# Designing a helical minibinder against a Yqey-like protein

The site on this Yqey-like protein, from unclassified Alphaproteobacteria, poses a problem of mixed chemistry. Its helices present leucine, valine, alanine and tyrosine side chains among lysines, arginines, aspartates and glutamines. A binder has to cover the nonpolar patches while giving the polar groups beside them either a partner or access to water.

Target sequence: MLKQEITSALTRLMKKQDKVSVNTIRLILAVIKDKEISMRSNGSSNEITDNEIFLLLRNMINQRQDSIILYKQGKREELAKQENNEIKVIEQFLSKQLNNNEIESACKEAVSNSAVNVQGDIDKIMNELKHKFLGRIDMTKARTHIKKLLSENIK

Starting binder, 65 residues: MTPEEREEYFRERLLEVAKYAARANELLDKYPPGSPEAREAERLYLRAVRRSRKVLAERRAAAAQ

The predicted pose of the binder on its target:
């Protein structure tokens, strides 16, 4: 339950008086709330999922990367540094993201476990990875690894 | 407007958005959850989130023209 983890982290970090983390987590919770309001307005009664929260966190990072570009163009390096510090806090809740080694290992396992080993059906393997890891795996990198592994395993 | 003046415009609007978040943090530091002030802080955060999104989307649209 990622939302509950983020909420618990807020309480813990308030006790530690870590203001940068507290302020960033308050913004994360506001982004989640905005999404929940939008979901209710569209008639959804479903709870926000961990995958939806991962996507929101990725979008927050992208927005901060855009802000950094603006601040650096304006010679406001101190503000760009503030944005980078917020990105680091957000990334803590994305720690379940697979790194390059983990992506490679997951791709090797998925190819090895394929019962059919269909040379031209990379999309089946990609779908299995997507469902197993949801938003935690970079699908572009995974596709590259799967293509490479299939060409090696064709024998 | 020059390209530099346009970029300064968007920077200034982001700084204005940051004031909403800063005010919300001040209220949440002072007042307990559930208080009228904490509810105002929540509204300020939602405004900051939505306005930041709008500013950056407007910048992207201006760059595409």
């Amino acid at each position: 339950m990622l939302k509950q983890e983020i909420t618990s982290a807020l309480t813990r970090l308030m006790k530690k008086q870590d203001k940068v983390s507290v302020n960033t987590i308050r913004l994360i919770l506001a982004v989640i709330k905005d999404k929940e309001i939008s979901m209710r307005s569209n008639g959804s009664s479903n709870e926000i999922t961990d995958n939806e929260i991962f996507l929101l966190l990725r979008n927050m990072i992208n927005q901060r990367q855009d802000s950094i570009i603006l601040y650096k163009q304006g010679k406001r390096e101190e503000l760009a540094k503030q944005e980078n510090n917020e990105i680091k806090v957000i990334e803590q809740f994305l720690s379940k993201q697979l790194n390059n080694n983990e992506i490679e290992s997951a791709c090797k396992e998925a190819v090895s476990n394929s019962a059919v080993n269909v040379q031209g059906d990379i999309d089946k393997i990609m779908n299995e990875l997507k469902h197993k890891f949801l938003g935690r795996i970079d699908m572009t990198k995974a596709r590259t690894h799967i293509k490479k592994l299939l060409s090696e395993n064709i024998k | 407007m020059t390209p530099e003046e346009r970029e300064e415009y968007f920077r200034e609007r982001l700084l204005e958005v940051a004031k909403y978040a800063a005010r919300a943090n001040e209220l949440l530091d002072k007042y307990p959850p559930g208080s009228p002030e904490a509810r105002e802080a929540e509204r300020l955060y939602l405004r900051a989130v939505r306005r930041s999104r709008k500013v950056l989307a407007e910048r992207r649209a201006a760059a595409a023209q």

All structures here are computer predictions, and each effect on binding is estimated from the modelled interface, with nothing measured. Each step makes one or more replacements in the parent sequence, meaning the best design so far, and is compared with it.

## Helix 1 and the target surface around Leu70 and Tyr71

Step 1 makes three replacements in the binder: proline 3 to lysine, glutamate 7 to aspartate and arginine 11 to leucine. Pro3 has no steady contact, and Glu7 rests on the target's Leu70. Arg11 lies against the target's Leu70, Tyr71 and Gly74 and donates a hydrogen bond to the Leu70 backbone.

The combination is predicted to improve binding, and all three replacements enter the parent sequence. Leu11 sits against the target's Tyr71, while Lys3 grazes Gln73 and Asp7 grazes Leu70 and Gln73. A leucine may cover the aromatic ring at less cost than an arginine, whose charge prefers water, but the gain cannot be assigned to any one replacement.

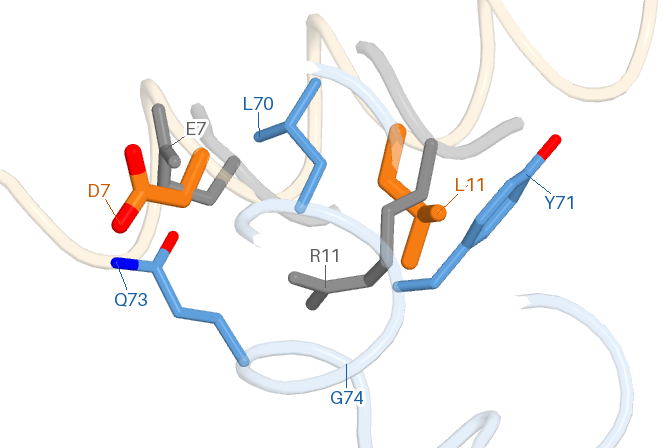
Arginine 11 to leucine and glutamate 7 to aspartate near target Leu70, Tyr71, Gln73 and Gly74, with old side chains gray, new ones orange and target residues blue. Only one of the repeated predictions is pictured each time, with dashes for its possible hydrogen bonds; only those that persist from model to model count as bonds in the text.

Step 2 takes binder leucine 15 to isoleucine. The leucine only skims the target's Tyr71, Arg76 and Leu79. This is predicted to be neutral, and the parent stands. Ile15 makes firmer contact with the target's Leu79, but exchanging similar side chains at the rim of the site appears to matter little.

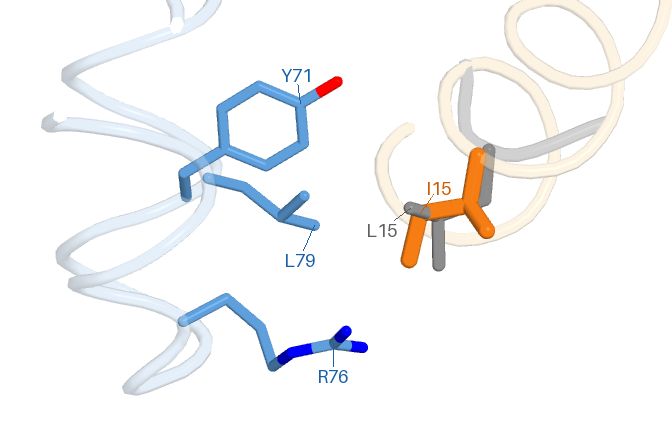
Leucine 15 to isoleucine, beside target Tyr71, Arg76 and Leu79.

## The central contacts of both helices

Step 3 changes leucine 46 to tyrosine on the binder's helix 2, where the leucine lies against the target's Lys33 and Asp34. The variant comes out behind in the prediction and is dropped. Tyr46 keeps only Asp34, binder Val49 loses target Ala30 and Asp34, and binder Asn25 loses its hydrogen bond to target Arg26. The larger ring probably keeps the neighboring residues from seating closely.

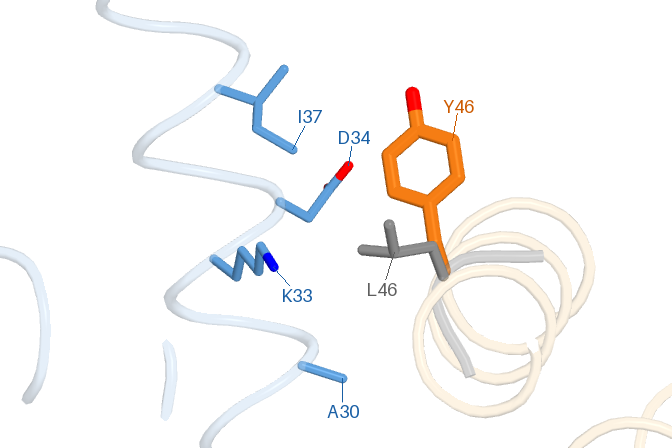
Leucine 46 to tyrosine, with target Ala30, Lys33, Asp34 and Ile37.

In step 4, binder leucine 14, which touches the target's Ser67 and Tyr71, goes to phenylalanine. Predicted binding is essentially unchanged, so leucine stays. The ring contacts the target's Leu70 instead, apparently trading one patch of surface for another of similar value.

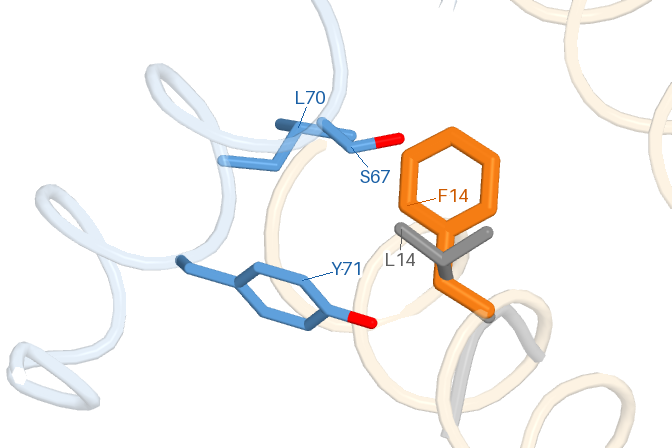
Leucine 14 to phenylalanine, near target Ser67, Leu70 and Tyr71.

## The surface around the target's Arg26

Step 5 replaces binder asparagine 25 with leucine. The asparagine rests against the target's Asn23 and forms a hydrogen bond with Arg26. The replacement is predicted to be deleterious and is not kept. Leu25 turns to the target's Leu27, and binder Leu28 gains contact there along with a backbone hydrogen bond to Arg26. However, binder Asp29 loses its salt bridge to Arg26, and binder Tyr45 comes away from Arg26 and Ala30. The asparagine amide may hold the arginine where these other residues can reach it, which a hydrocarbon cannot do.

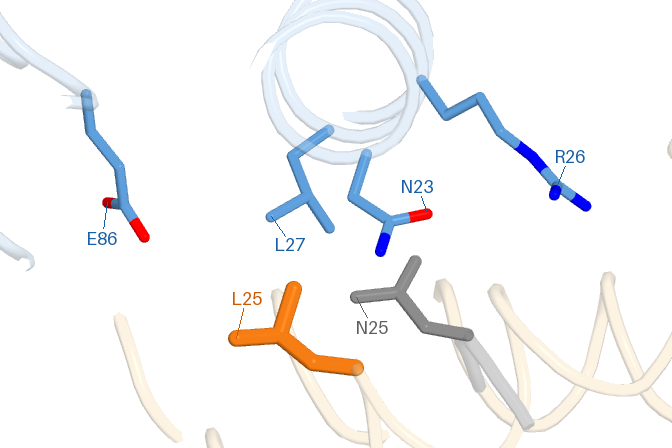
Asparagine 25 to leucine, among target Asn23, Arg26, Leu27 and Glu86.

Step 6 changes the same asparagine 25 to serine, exchanging the amide that meets target Asn23 and Arg26 for a hydroxyl. This is expected to hurt, and asparagine remains. Ser25 only brushes Asn23, and the binder's Asp29 and Tyr45 lose the same contacts as in step 5. Polarity alone seems insufficient, probably because serine is too short to reach the arginine.

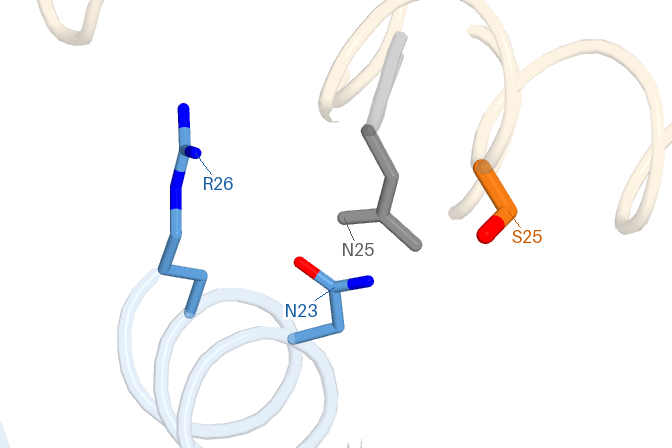
Asparagine 25 to serine, with target Asn23 and Arg26.

Step 7 takes binder tyrosine 45 to phenylalanine. The tyrosine lies across the target's Arg26, Leu27 and Ala30. The replacement is predicted to be beneficial, and Phe45 joins the parent sequence. It touches the same three residues, so the contacts do not explain the gain. One possibility is that the tyrosine hydroxyl was partly shielded from water without a hydrogen-bonding partner.

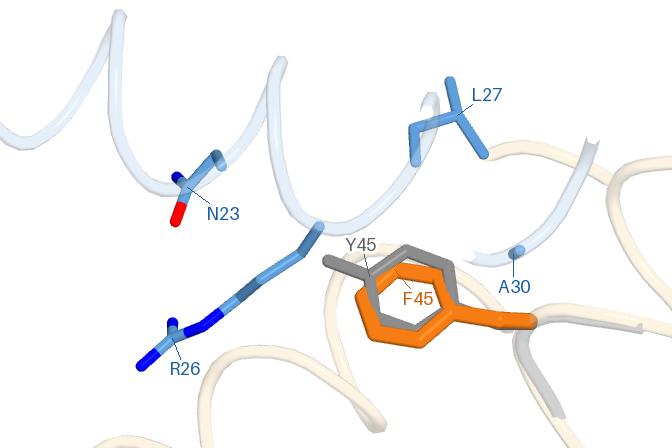
Tyrosine 45 to phenylalanine, facing target Asn23, Arg26, Leu27 and Ala30.

## Along the length of helix 1

Step 8 changes binder alanine 21, which has no steady target contact, to asparagine. The prediction puts this variant behind, and alanine is retained. Asn21 makes no steady contact either, leaving no explanation at the interface. Asparagine is less favorable in a helix than alanine, though that is only a possible cause.

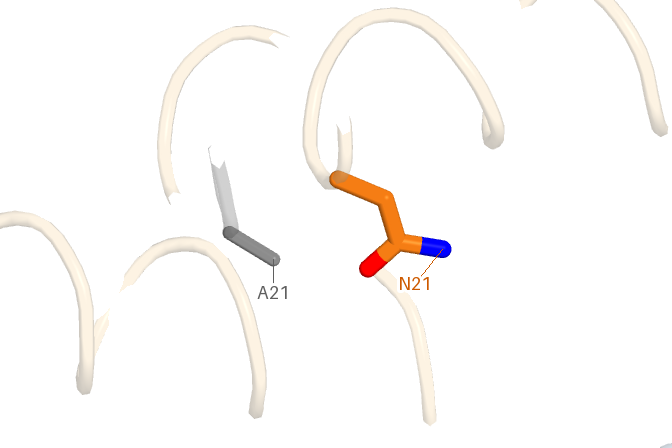
Alanine 21 to asparagine, with no target residue near enough to be drawn.

In step 9, binder lysine 3 becomes leucine. The lysine has only a glancing contact with the target's Gln73. The predicted effect is neutral, and the parent keeps its lysine. Leu3 has no steady contact, which suggests that this end of the helix contributes little.

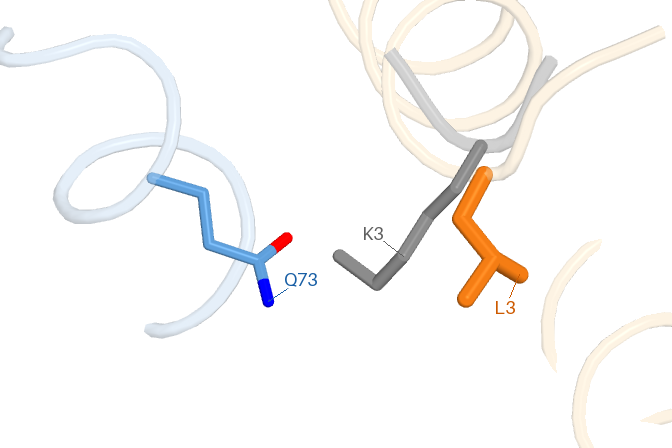
Lysine 3 to leucine, near target Gln73.

Step 10 takes binder leucine 14, against the target's Ser67 and Tyr71, to isoleucine. The variant comes out level in the prediction and is not adopted. Ile14 keeps Tyr71 and gives up Ser67. Taken with step 4, this suggests that the position accepts nonpolar side chains of several shapes.

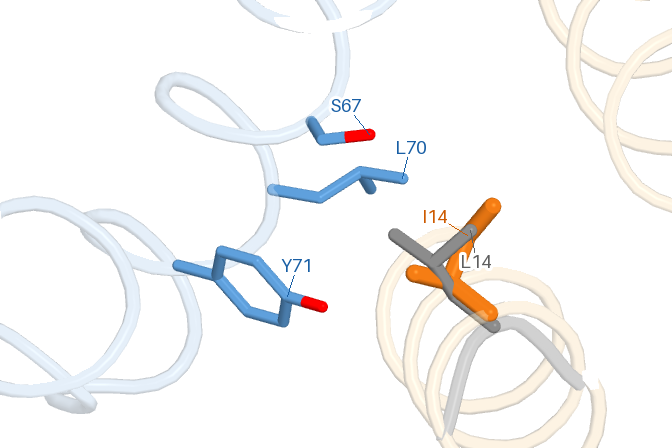
Leucine 14 to isoleucine, beside target Ser67, Leu70 and Tyr71.

## The target helix from Asn23 to Asp34

Step 11 changes binder phenylalanine 45, which covers the target's Arg26, Leu27 and Ala30, to aspartate. Binding is predicted to stay about the same, and Phe45 remains. Asp45 touches Arg26 and Leu27 and forms a salt bridge with the arginine. Meanwhile binder Asp29 loses its own bridge to Arg26, and binder Leu46 loses target Lys33. The new, closely placed charge pair may offset these losses, so an aromatic ring is apparently not the only option here.

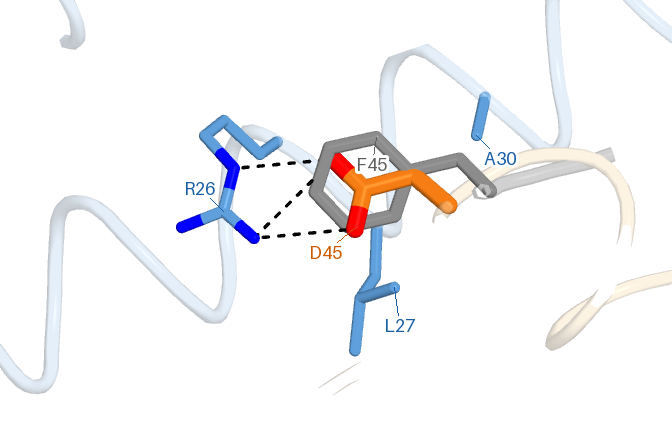
Phenylalanine 45 to aspartate, with target Arg26, Leu27 and Ala30.

Step 12 replaces binder asparagine 25, the partner of target Asn23 and Arg26, with lysine. This is predicted to impair binding severely and is discarded. Lys25 finds a salt bridge with the target's Glu86, but binder Asp29 loses its bridges to both Lys19 and Arg26, hydrogen bonding to Asn23 instead. Farther away, binder Phe10 leaves target Leu70. A positive charge beside Arg26 probably disrupts the polar network. Leucine, serine and lysine at position 25 all forfeit both the side-chain hydrogen bond and the Asp29 bridge to this arginine.

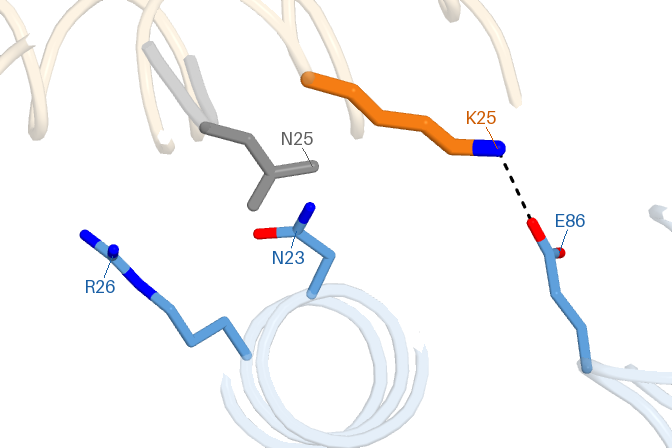
Asparagine 25 to lysine, with target Asn23, Arg26 and Glu86.

Step 13 combines three binder replacements: aspartate 7 to glycine, phenylalanine 45 to valine and arginine 53 to histidine. Asp7 grazes the target's Leu70 and Gln73, Phe45 covers Arg26, Leu27 and Ala30, and Arg53 forms a salt bridge with Asp34.

Together they are expected to hurt, and none is carried forward. Gly7 stays marginally in touch with Leu70, Val45 no longer reaches Arg26, and His53 gives up the salt bridge for a faint contact with Gln63. The binder's Leu46 and Val49 also lose target Lys33 and Ala30, respectively. The missing charge pair, looser packing and a helix-weakening glycine could each contribute.

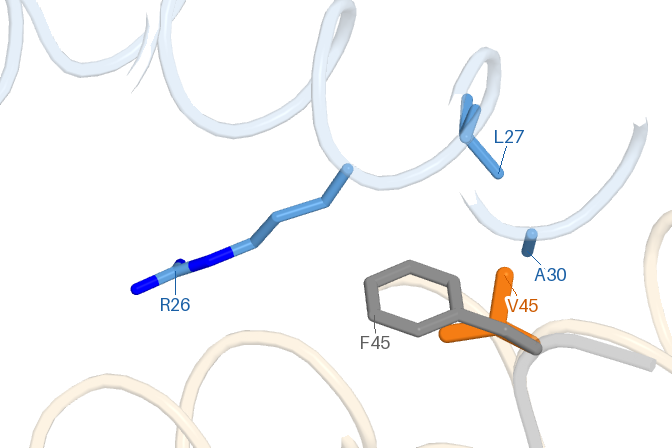
Phenylalanine 45 to valine, facing target Arg26, Leu27 and Ala30.

## The target surface from Gln63 to Leu79

Step 14 takes binder leucine 15, lightly touching the target's Tyr71, Arg76 and Leu79, to tryptophan. The replacement is predicted to be deleterious, so leucine stays. Trp15 only skims Leu79. The binder's Asp7 and Leu11 gain contact with target Leu70, but Phe10 loses it, and Leu14 comes off Ser67 and Tyr71. Where isoleucine fits, the much bulkier indole seems to shift helix 1.

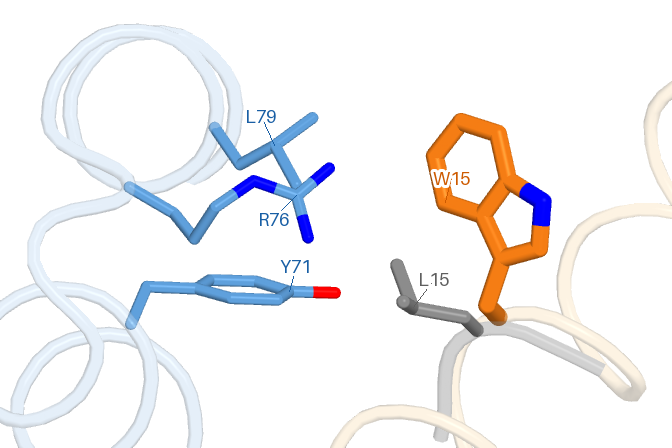
Leucine 15 to tryptophan, beside target Tyr71, Arg76 and Leu79.

Step 15 changes binder leucine 56 to histidine. The leucine lies against two polar target residues, Gln63 and Asp66. The variant comes out ahead in the prediction and becomes the parent sequence. His56 keeps the Gln63 contact and forms a hydrogen bond with the target's Ser67, while binder Arg59 gains one to the Asp66 backbone. On helix 1, Asp7 and Leu11 take over from Phe10 against target Leu70. Histidine likely suits this polar patch because it both covers surface and makes a hydrogen bond.

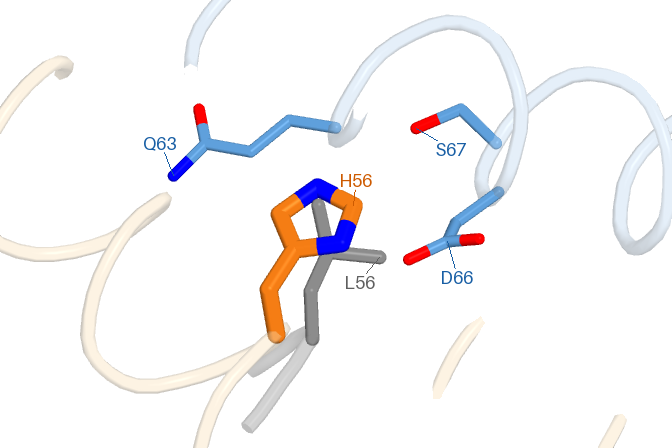
Leucine 56 to histidine, with target Gln63, Asp66 and Ser67.

## The binder's two-helix face

Step 16 makes three binder replacements: phenylalanine 10 to leucine, leucine 14 to lysine and valine 49 to alanine. Phe10 now only brushes the target's Leu70, Leu14 touches Ser67 and Tyr71, and Val49 sits on Ala30, Val31 and Asp34.

This set falls far behind in the prediction and is dropped. Leu10 rests on Leu70, and Lys14 keeps the leucine's contacts while adding a hydrogen bond to Ser67 and a salt bridge to target Glu83. Ala49, however, only grazes Val31, and binder His56 loses its bond to Ser67. New polar contacts, including binder Glu42 with target Lys33 and binder Ser52 with target Gln63, do not compensate. A gap at position 49 and a partly buried charge at 14 are both plausible causes, but this step cannot separate them.

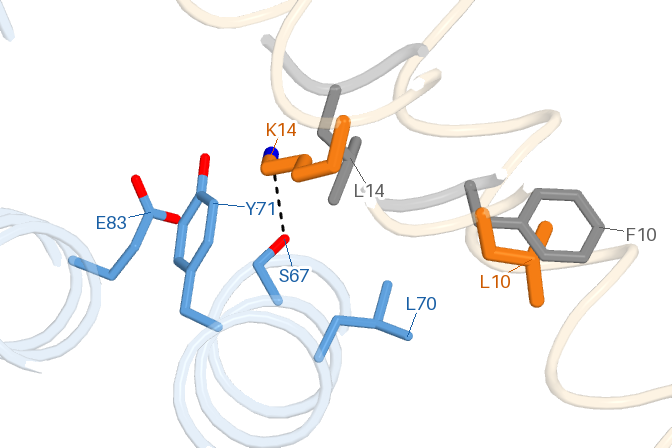
Leucine 14 to lysine and phenylalanine 10 to leucine, near target Ser67, Leu70, Tyr71 and Glu83.

Step 17 changes binder lysine 3 to tyrosine, glutamate 42 to arginine and phenylalanine 45 to methionine. Lys3 and Glu42 make slight contact with the target's Gln73 and Lys33, respectively, and Phe45 lies on Arg26 and Ala30. The combination is predicted to be neutral, leaving the parent as it is. Neither Tyr3 nor Arg42 has a steady contact, and Met45 covers target Leu27 and Ala30. Methionine may be an adequate substitute for the ring, although opposing effects could be cancelling.

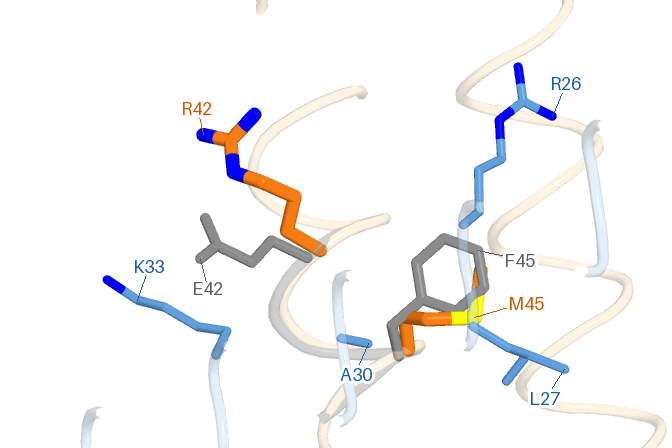
Phenylalanine 45 to methionine and glutamate 42 to arginine, with target Arg26, Leu27, Ala30 and Lys33.

Step 18 applies alanine 21 to asparagine in the parent that now carries His56. The alanine still has no steady target contact. The predicted effect is neutral, and alanine is kept. Asn21 brushes the target's Leu27, while binder Leu11 loses target Leu70 and binder Arg59 loses its bond to the Asp66 backbone. The contrast with step 8 suggests that any penalty depends on context or is uncertain.

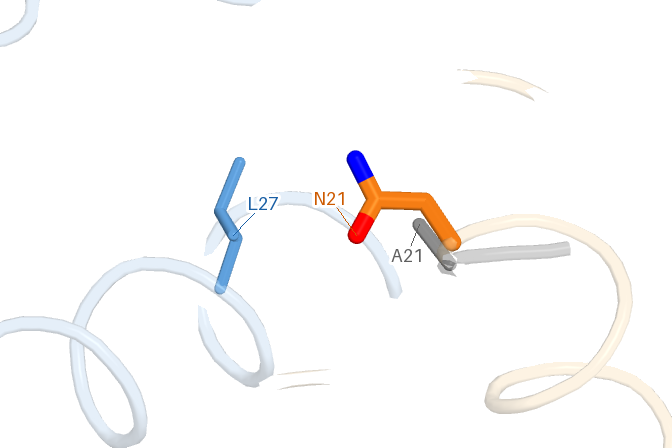
Alanine 21 to asparagine, near target Leu27.

## The resulting design and what the target favors

The best design is the one from step 15. It carries Lys3, Asp7, Leu11, Phe45 and His56, comes out far ahead of the starting binder in the prediction, and has a confidently modelled interface.

Final sequence: MTKEERDEYFLERLLEVAKYAARANELLDKYPPGSPEAREAERLFLRAVRRSRKVHAERRAAAAQ

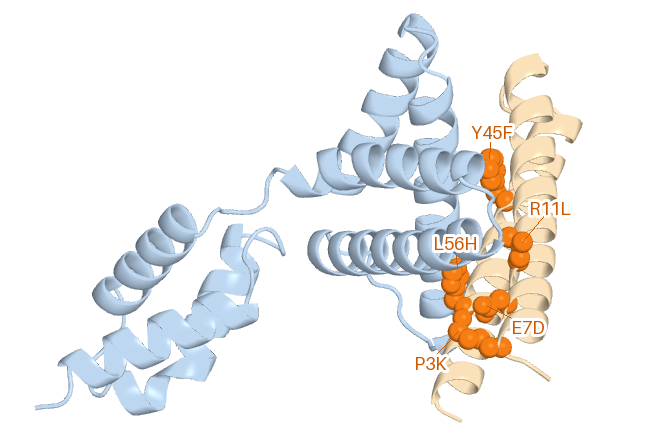
The whole final complex, with the target pale blue, the binder pale orange and side chains that differ from the start shown as orange spheres.

Around the target's Arg26, the predictions favor a specific polar arrangement: asparagine at binder position 25, with Asp29 bridging to target Lys19 and Arg26 and Leu28 alongside. Position 45 does better with phenylalanine than tyrosine, and aspartate there matches phenylalanine. Along the same target helix, the favored design has Leu46 against Lys33, Asp34 and Ile37, and Val49 over Ala30 and Val31. Its Arg50 and Arg53 pair with target Asp34, though these arginines and Val49 are not tested singly.

At the target's Leu70 and Tyr71, the predictions favor nonpolar side chains, with leucine at binder position 11 and leucine, isoleucine or phenylalanine at 14. Beside target Gln63, Asp66 and Ser67, they favor a hydrogen-bonding histidine at 56, supported by Arg59. Position 3 appears tolerant, and asparagine at 21 offers no advantage over alanine.

The predictions argue against large aromatic rings at binder positions 15 and 46 and against leucine, serine or, above all, lysine at 25. They also caution against pairing a smaller residue at 49 with a charge at 14. A new salt bridge is not in itself a gain here, since both of the largest predicted losses add one while breaking contacts already in place.